A helical minibinder against TsaE

The surface that this binder covers on TsaE, a tRNA threonylcarbamoyladenosine biosynthesis protein from Acidobacteriota, is mostly helical. It combines a patch of tryptophans and aliphatic side chains with several glutamates and a loop arginine.

Target sequence: MAGWAGPVELANAEATEALGAALAARLVPTTLLLLEGPLGAGKTTLVRGVVGGLGGDPKEVCSPTFTLQAVYPVPAGRIRRLHHLDLYRLRGLPRAPWEELGIVESLEDPAGVTAIEWPEEWPWLAEAGQWVLRVQLSLFGEGRRASVVWLTAPPHEPGTGGSAELSA

Starting binder sequence: SPETAAERKQIMKLIFALLSADLPPRLARRFRRIKRAVNGGDVEAVEDLEELAREAIGAVSPELAERLRELLVELQEARRQ

The two are predicted to dock like this:
């Protein structure tokens, strides 16, 4: 299992999608995935990879910029739903409609993972999830670069002991 | 256990509202300590959370203050079950 100690270079959209699939293998229920980066950096492509990696249908994933949220079912397993929020249109508002978004319900879904695009205006979101994974995407040359960091890591993450399978 | 699923949900709603509240620095520091204790399973810290929320009512926007009052009532109702 490759670590995410340094930035990952992503030559094309397939590489971004592959990173999403690799992240999916590491996610546990109630993980909050914070996706940062400028327009065109591949945040939705990454979500598509995560859904595919969880066994769902990547073709159903599109940016919920106008709907603010979407939910994708994924096959049997500990994770059964990916909640996908896009906060782009909420930027600059004096108060975001958090309750109408159902964000607490998404974060409390015991079989769900929540992915949020455009979280930068609300840095306190990093404290809102039980497990929080931040992915920062940026343009780099002709491709993209991703930094992947657990802000709050689940017990079985590599580098926190990597011992879940060994100690069970 | 002392917490029900309904009670836990209401505690989380209150924590989320306070995270979003842009609290004055003194209250924000107390909140972070209380939040850590609640997340660590300290049942008595829930009462500290409620007290902090009542203090925050005087320090936040009128709309958020009204919401905090509602959340405090809902938490108290959930704890009675």
């Amino acid at each position: 299992m490759a670590g995410w100690a340094g930035p990952v270079e992503l030559a094309n959209a397939e590489a971004t999608e592959a990173l999403g699939a690799a992240l999916a293998a590491r996610l546990v229920p109630t993980t909050l995935l914070l996706l940062e980066g400028p327009l065109g950096a591949g945040k939705t492509t990454l979500v598509r990879g995560v859904v595919g990696g969880l066994g769902g249908d990547p073709k159903e994933v599109c940016s919920p910029t106008f709907t603010l949220q979407a939910v994708y079912p994924v096959p049997a397993g500990r994770i059964r739903r990916l909640h996908h929020l896009d906060l782009y249109r909420l930027r600059g508002l004096p108060r975001a409609p958090w309750e109408e978004l159902g964000i607490v319900e998404s974060l409390e879904d015991p079989a769900g993972v929540t992915a949020i695009e455009w979280p930068e205006e609300w840095p306190w979101l990093a404290e809102a999830g039980q497990w929080v994974l931040r992915v920062q995407l940026s343009l780099f040359g002709e491709g993209r670069r991703a930094s992947v960091v657990w802000l709050t890591a689940p017990p079985h993450e590599p580098g926190t002991g990597g011992s879940a399978e060994l100690s069970a | 256990s002392p917490e029900t699923a309904a009670e836990r949900k209401q505690i989380m709603k209150l924590i989320f509202a306070l995270l979003s509240a842009d609290l004055p620095p003194r209250l924000a520091r107390r909140f972070r300590r209380i939040k850590r204790a609640v997340n660590g399973g300290d049942v008595e810290a829930v009462e500290d959370l409620e007290e902090l929320a009542r203090e925050a009512i005087g320090a936040v926007s009128p709309e958020l203050a009204e919401r905090l009052r509602e959340l405090l009532v809902e938490l108290q109702e959930a704890r009675r079950q």

The binder has 81 residues, so every higher residue number below belongs to the target. At the start, its first helix lays M12, K13, F16, L19 and S20 against the target, while K9 pairs with target E105. From the second helix, K35 hydrogen-bonds to the backbone of target E127. From the fourth, E63 and R67 form salt bridges with target R95 and E99, respectively.

All structures here are computer models, and the effects on binding are predicted from them rather than measured. Each step is made on the best design so far and compared with it.

Should N39->F be adopted, the target is predicted to be held more tightly. The asparagine, on the second helix, has no lasting partner. The phenylalanine lies against target loop residues A128, G129 and Q130 and makes a backbone hydrogen bond to Q130. The small alanine and glycine probably let a flat ring come close. Elsewhere, binder M12 gains contact with V104 and L107, and F16 leaves A128. The substitution is carried forward.

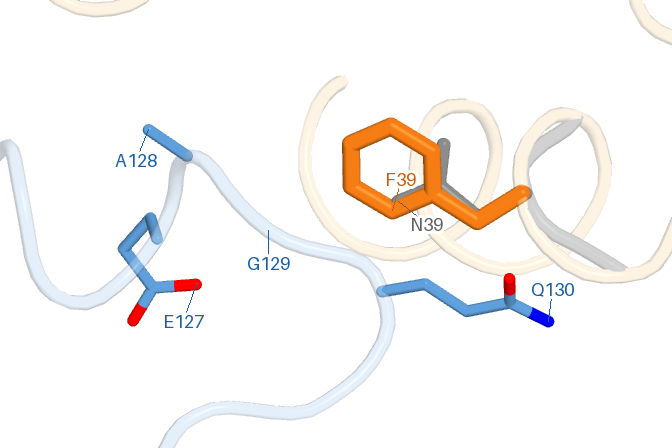
N39->F beside target E127, A128, G129 and Q130, with the old binder laid onto the new pose, the old side chain gray, the new one orange and target residues blue. In every panel, a dashed line is a polar contact in that particular model; only those that persist from model to model count as bonds in the text.

The predicted annotation for K35->H is affinity-reducing. Both side chains touch target E127 and hydrogen-bond to its backbone, but only lysine adds a salt bridge, which a mostly neutral histidine is unlikely to replace. The bridge from binder R8 to E108 and the contact of F39 with A128 also disappear. K35 stays.

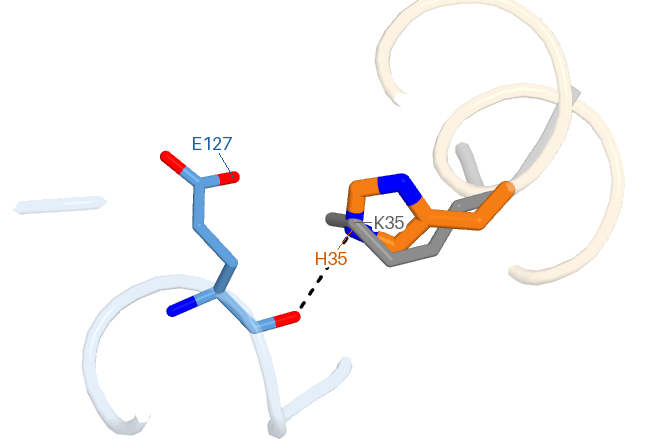
K35->H beside target E127.

Applied to the best design so far, Q10->A/F16->Q is expected to disfavor binding strongly. Q10 has no regular contact, whereas F16 rests among target W98, I103, V104, L107, W124 and L125. The variant cannot be placed reliably on the target. A polar amide in this nonpolar patch is the likelier cause, though the substitutions are not tested apart. Neither is kept.

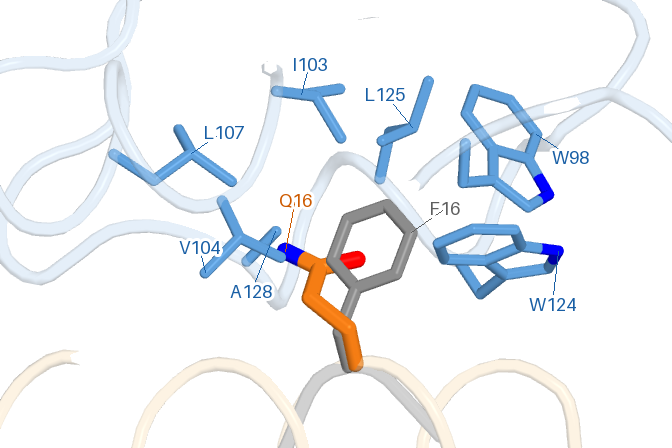
F16->Q laid onto the earlier pose, among target residues including W98, V104, L107 and W124.

With L19->R/R36->K, the target is predicted to be held far more weakly. L19 sits against target W124, E127 and A128, while R36 only grazes T152. The variant has no dependable bound arrangement, so its contacts are unknown. A long, charged arginine may fit poorly in the leucine's place, but a part for K36 cannot be excluded. The pair is dropped.

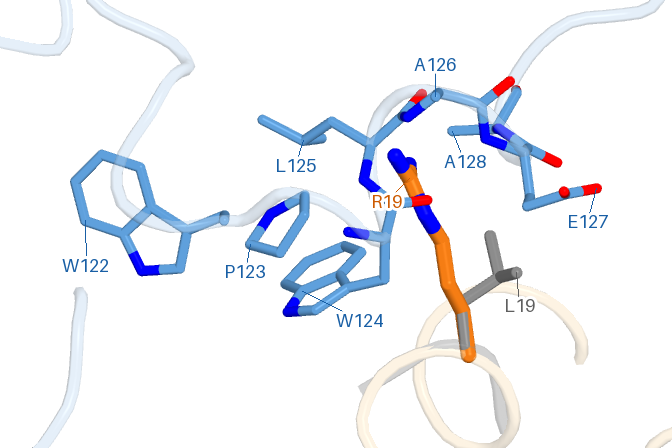
L19->R laid onto the earlier pose, beside target residues W122 through A128.

For R67->M, the computed effect is affinity-reducing. Arginine forms a salt bridge with target E99, while methionine merely brushes W98. So little nonpolar contact apparently does not repay the lost charge pair, and R67 remains.

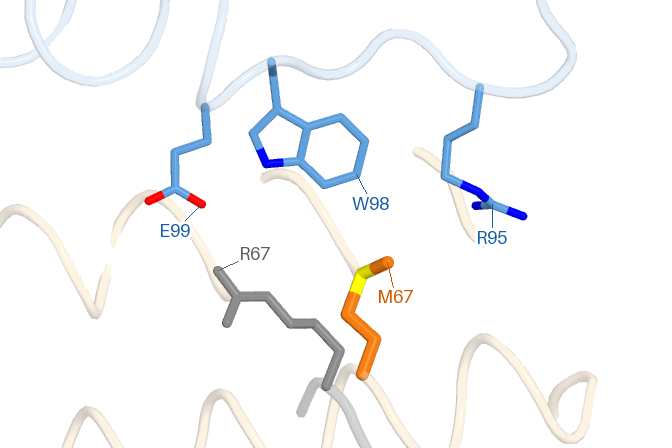
R67->M near target R95, W98 and E99.

Introducing M12->R/K35->M strongly disfavors binding in the model. M12 lies across target V104, L107 and E108. Arginine retains only E108 of these, adding a hydrogen bond to the backbone of A128. Methionine at 35 gives up all of lysine's hold on E127. Binder K9 now touches E108 but loses its bridge to E105, and F39 leaves G129 and Q130. The losses span both helices and cannot be assigned to either substitution alone. Both are discarded.

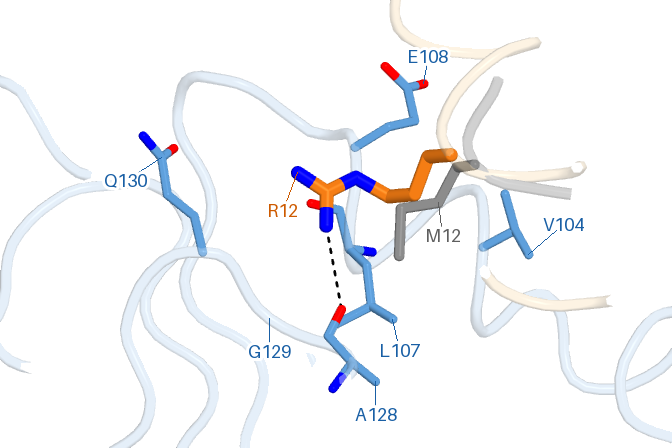
M12->R among target residues including V104, L107, E108 and A128.

Should L19->F be adopted, a far weaker hold on the target is expected. The ring touches the same target residues as leucine: W124, E127 and A128. Around it, however, binder M12 loses E108, F16 trades L125 for A128, and S20 leaves W124, although R32 gains a bridge to E127. The bulkier side chain may unsettle the seating of the first helix. L19 is retained.

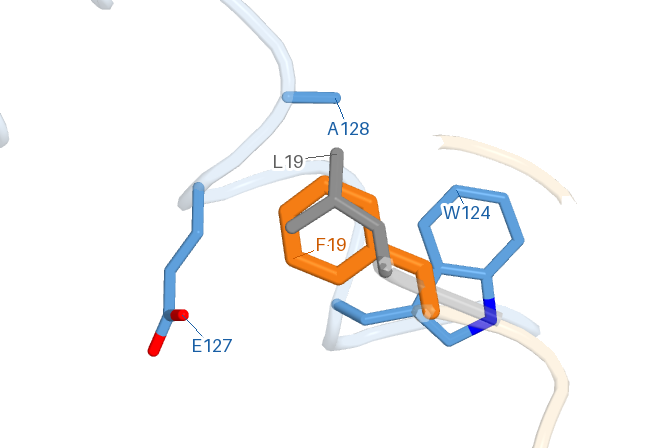
L19->F against target W124, E127 and A128.

The prediction for R8->W/L23->P is strongly affinity-reducing. R8 pairs with target E108 and leans on P110, while L23 lies in a binder loop without a stable target contact. No trustworthy complex emerges for the variant. Tryptophan removes a charge and proline restricts the backbone, so either could be responsible. Neither goes forward.

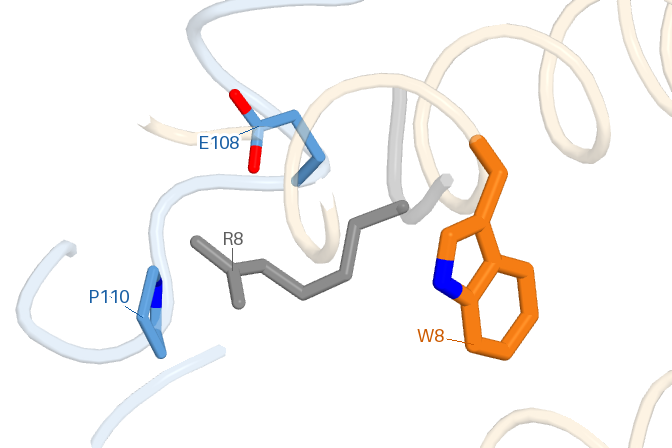
R8->W laid onto the earlier pose, beside target E108 and P110.

Applied to the best design so far, F16->V is predicted to favor binding. Valine keeps target W98 and W124 but no longer reaches I103, V104, L107 or L125, and binder R8 settles against E108. The smaller footprint does not itself explain the gain. Perhaps a compact side chain lets the helix sit more comfortably while remaining nonpolar, unlike the earlier glutamine. V16 joins F39 in the best design so far.

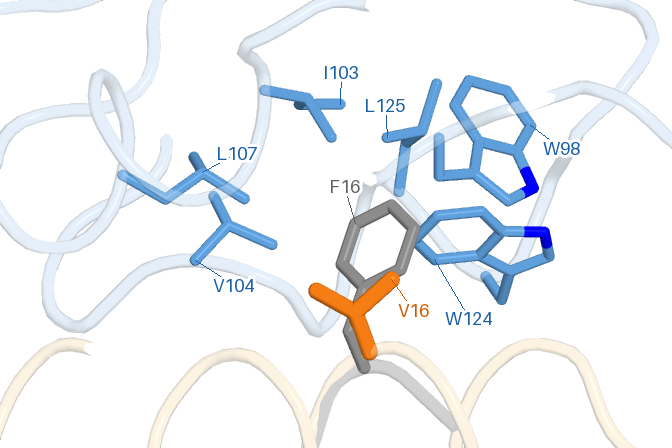
F16->V among target W98, I103, V104, L107, W124 and L125.

If F39->Q is made, the target is expected to be held far more weakly. Glutamine hydrogen-bonds to the backbone of target A128 and touches Q130, but lacks the ring's packing against A128 and G129. With both asparagine and glutamine inferior here, covering the loop seems to matter more than offering it a polar partner. F39 stays.

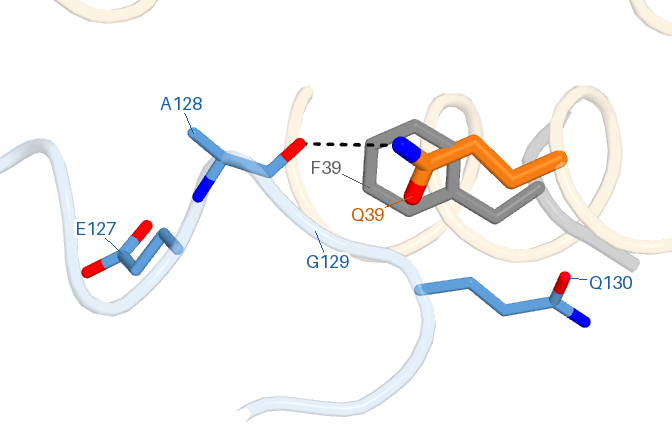
F39->Q beside target E127, A128, G129 and Q130.

The computed annotation for L64->D is roughly affinity-neutral. Leucine, on the fourth helix, has no persistent target contact, and aspartate forms a salt bridge with target R95. An exposed ion pair often earns little more than it costs in displaced water, which may be the case here. The substitution is not adopted at this step.

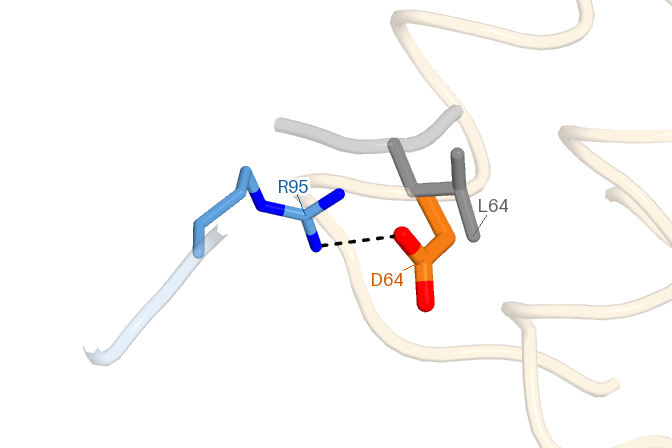
L64->D beside target R95.

Made together, K13->T/R32->E are predicted to disfavor binding. Threonine keeps lysine's contact with target V104 but loses E99. R32 only skims target E127, and glutamate puts a like charge beside it. Both substitutions withdraw positive charge from an acidic surface, a plausible cost whose shares are unknown. The pair is set aside.

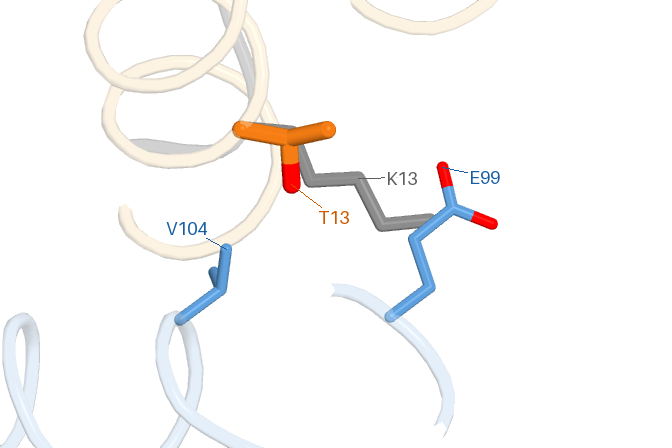
K13->T near target E99 and V104.

Should K9->L/M12->Q be adopted, the modelled hold on the target becomes far weaker. Leucine touches target V104 and E105 but cannot form lysine's salt bridge. Glutamine keeps methionine's neighbors and adds a hydrogen bond to the backbone of A128, while binder R8 loses its packing against E108. The missing charge, an amide beside nonpolar V104 and L107, or both may be at fault. K9 and M12 remain.

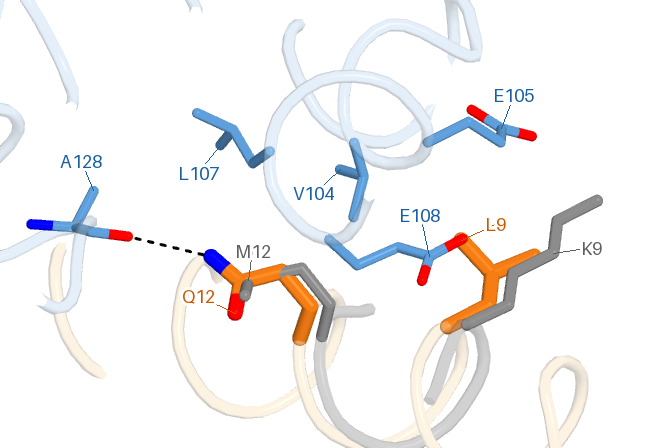
K9->L/M12->Q beside target V104, E105, L107, E108 and A128.

For E3->F/L64->D, the predicted effect is affinity-enhancing. Neither position holds a lasting target contact before or after, and the bridge from D64 seen earlier is absent. The only new contact is binder E63 resting against target R95, which leaves the gain largely unexplained. Since L64->D alone is about neutral, F3 or the combination probably matters. Both are carried forward.

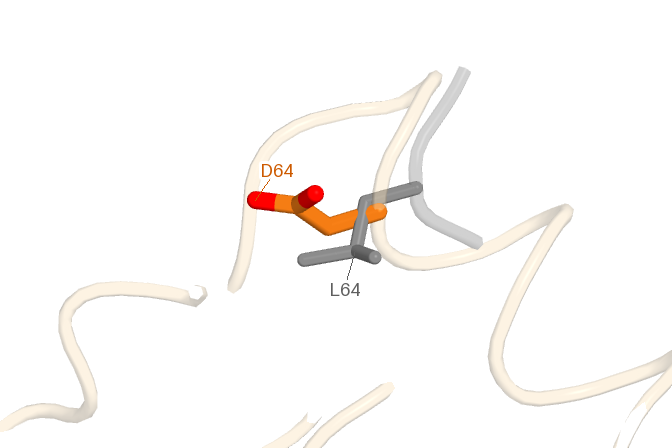
L64->D, with no target residue near enough to be drawn.

Applied to the best design so far, M12->L is computed to disfavor binding strongly. Leucine keeps target L107 and E108 but loses V104. Both side chains are nonpolar, so shape appears important: the flexible, unbranched methionine may follow a surface that branched leucine cannot. M12 is kept.

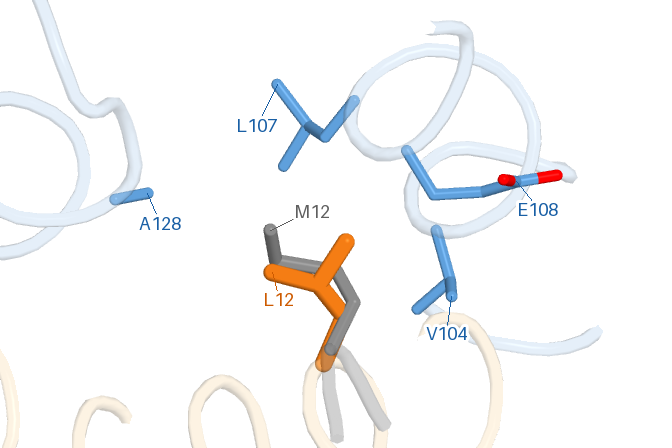
M12->L beside target V104, L107, E108 and A128.

With M12->R/F39->Q, the target is expected to be held far more weakly. Arginine gains a salt bridge to target E108 and a hydrogen bond to the backbone of A128, but loses L107. Glutamine at 39 lets go of the loop, and binder R8 and K35 lose their packing against P110 and E127, respectively. F39->Q is already costly alone, so the arginine's share is uncertain. Neither is retained.

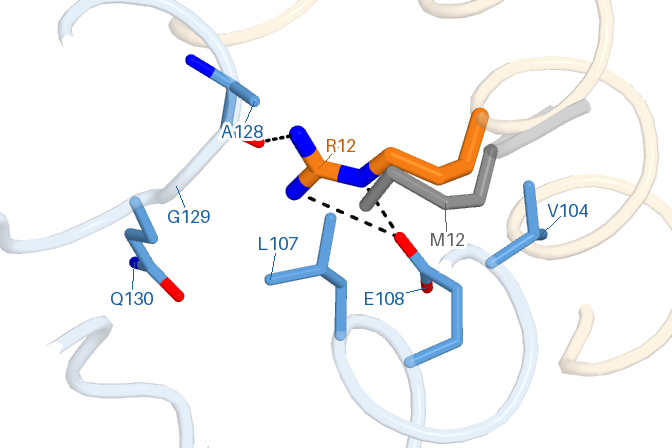
M12->R near target V104, L107, E108, A128, G129 and Q130.

The predicted annotation for R8->K is affinity-reducing. Arginine lies against target E108 and P110 and forms a salt bridge with E108. Lysine scarcely reaches either, and binder F39 loses A128. As the charge is unchanged, arginine's reach and broad guanidinium group probably make the difference. R8 stays.

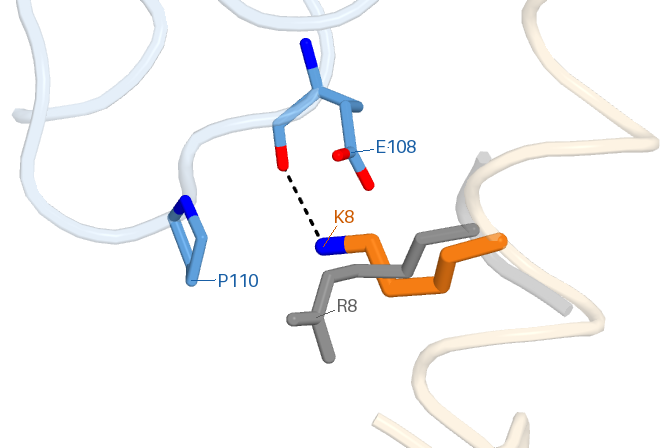
R8->K beside target E108 and P110.

The best design overall carries E3->F/F16->V/N39->F/L64->D. It is predicted to bind far better than the start, and its interface is modelled with confidence.

Final binder sequence: SPFTAAERKQIMKLIVALLSADLPPRLARRFRRIKRAVFGGDVEAVEDLEELAREAIGAVSPEDAERLRELLVELQEARRQ

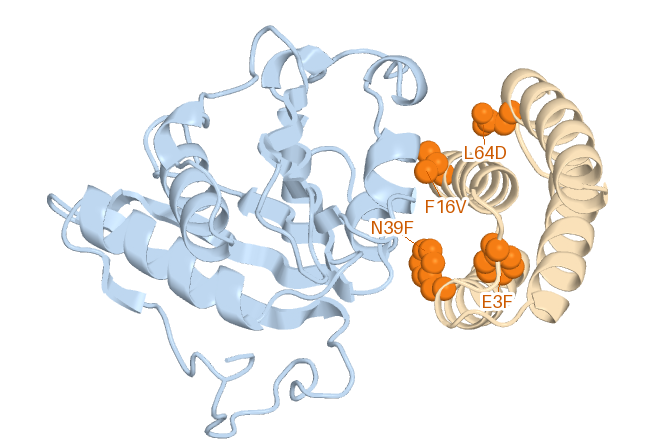
The final complex, with the target pale blue, the binder pale orange and the side chains that differ from the start as orange spheres.

Against this target, the predictions favor a nonpolar center of closely matched shape. On the binder, that means methionine at 12 across target V104, L107 and E108, a compact valine at 16 against W124, leucine at 19 against W124, E127 and A128, and phenylalanine at 39 over the loop from A128 to Q130. Binder K13 and S20 add contact with V104 and W124.

Around that center, they favor long, positive side chains facing the target's glutamates: R8 at E108, K9 at E105, R32 and K35 at E127, and R67 at E99. The evidence is clearest for R8, K35 and R67, each changed on its own. Binder E63 supplies the opposite pairing with target R95, and F3 with D64 is favored without a clear structural reason.

The predictions argue against polar replacements in the center, extra bulk at 19, leucine at 12, and shortening, removing or reversing the surrounding positive charges. An added hydrogen bond or salt bridge does not by itself promise better predicted binding, especially when it comes at the expense of nonpolar fit.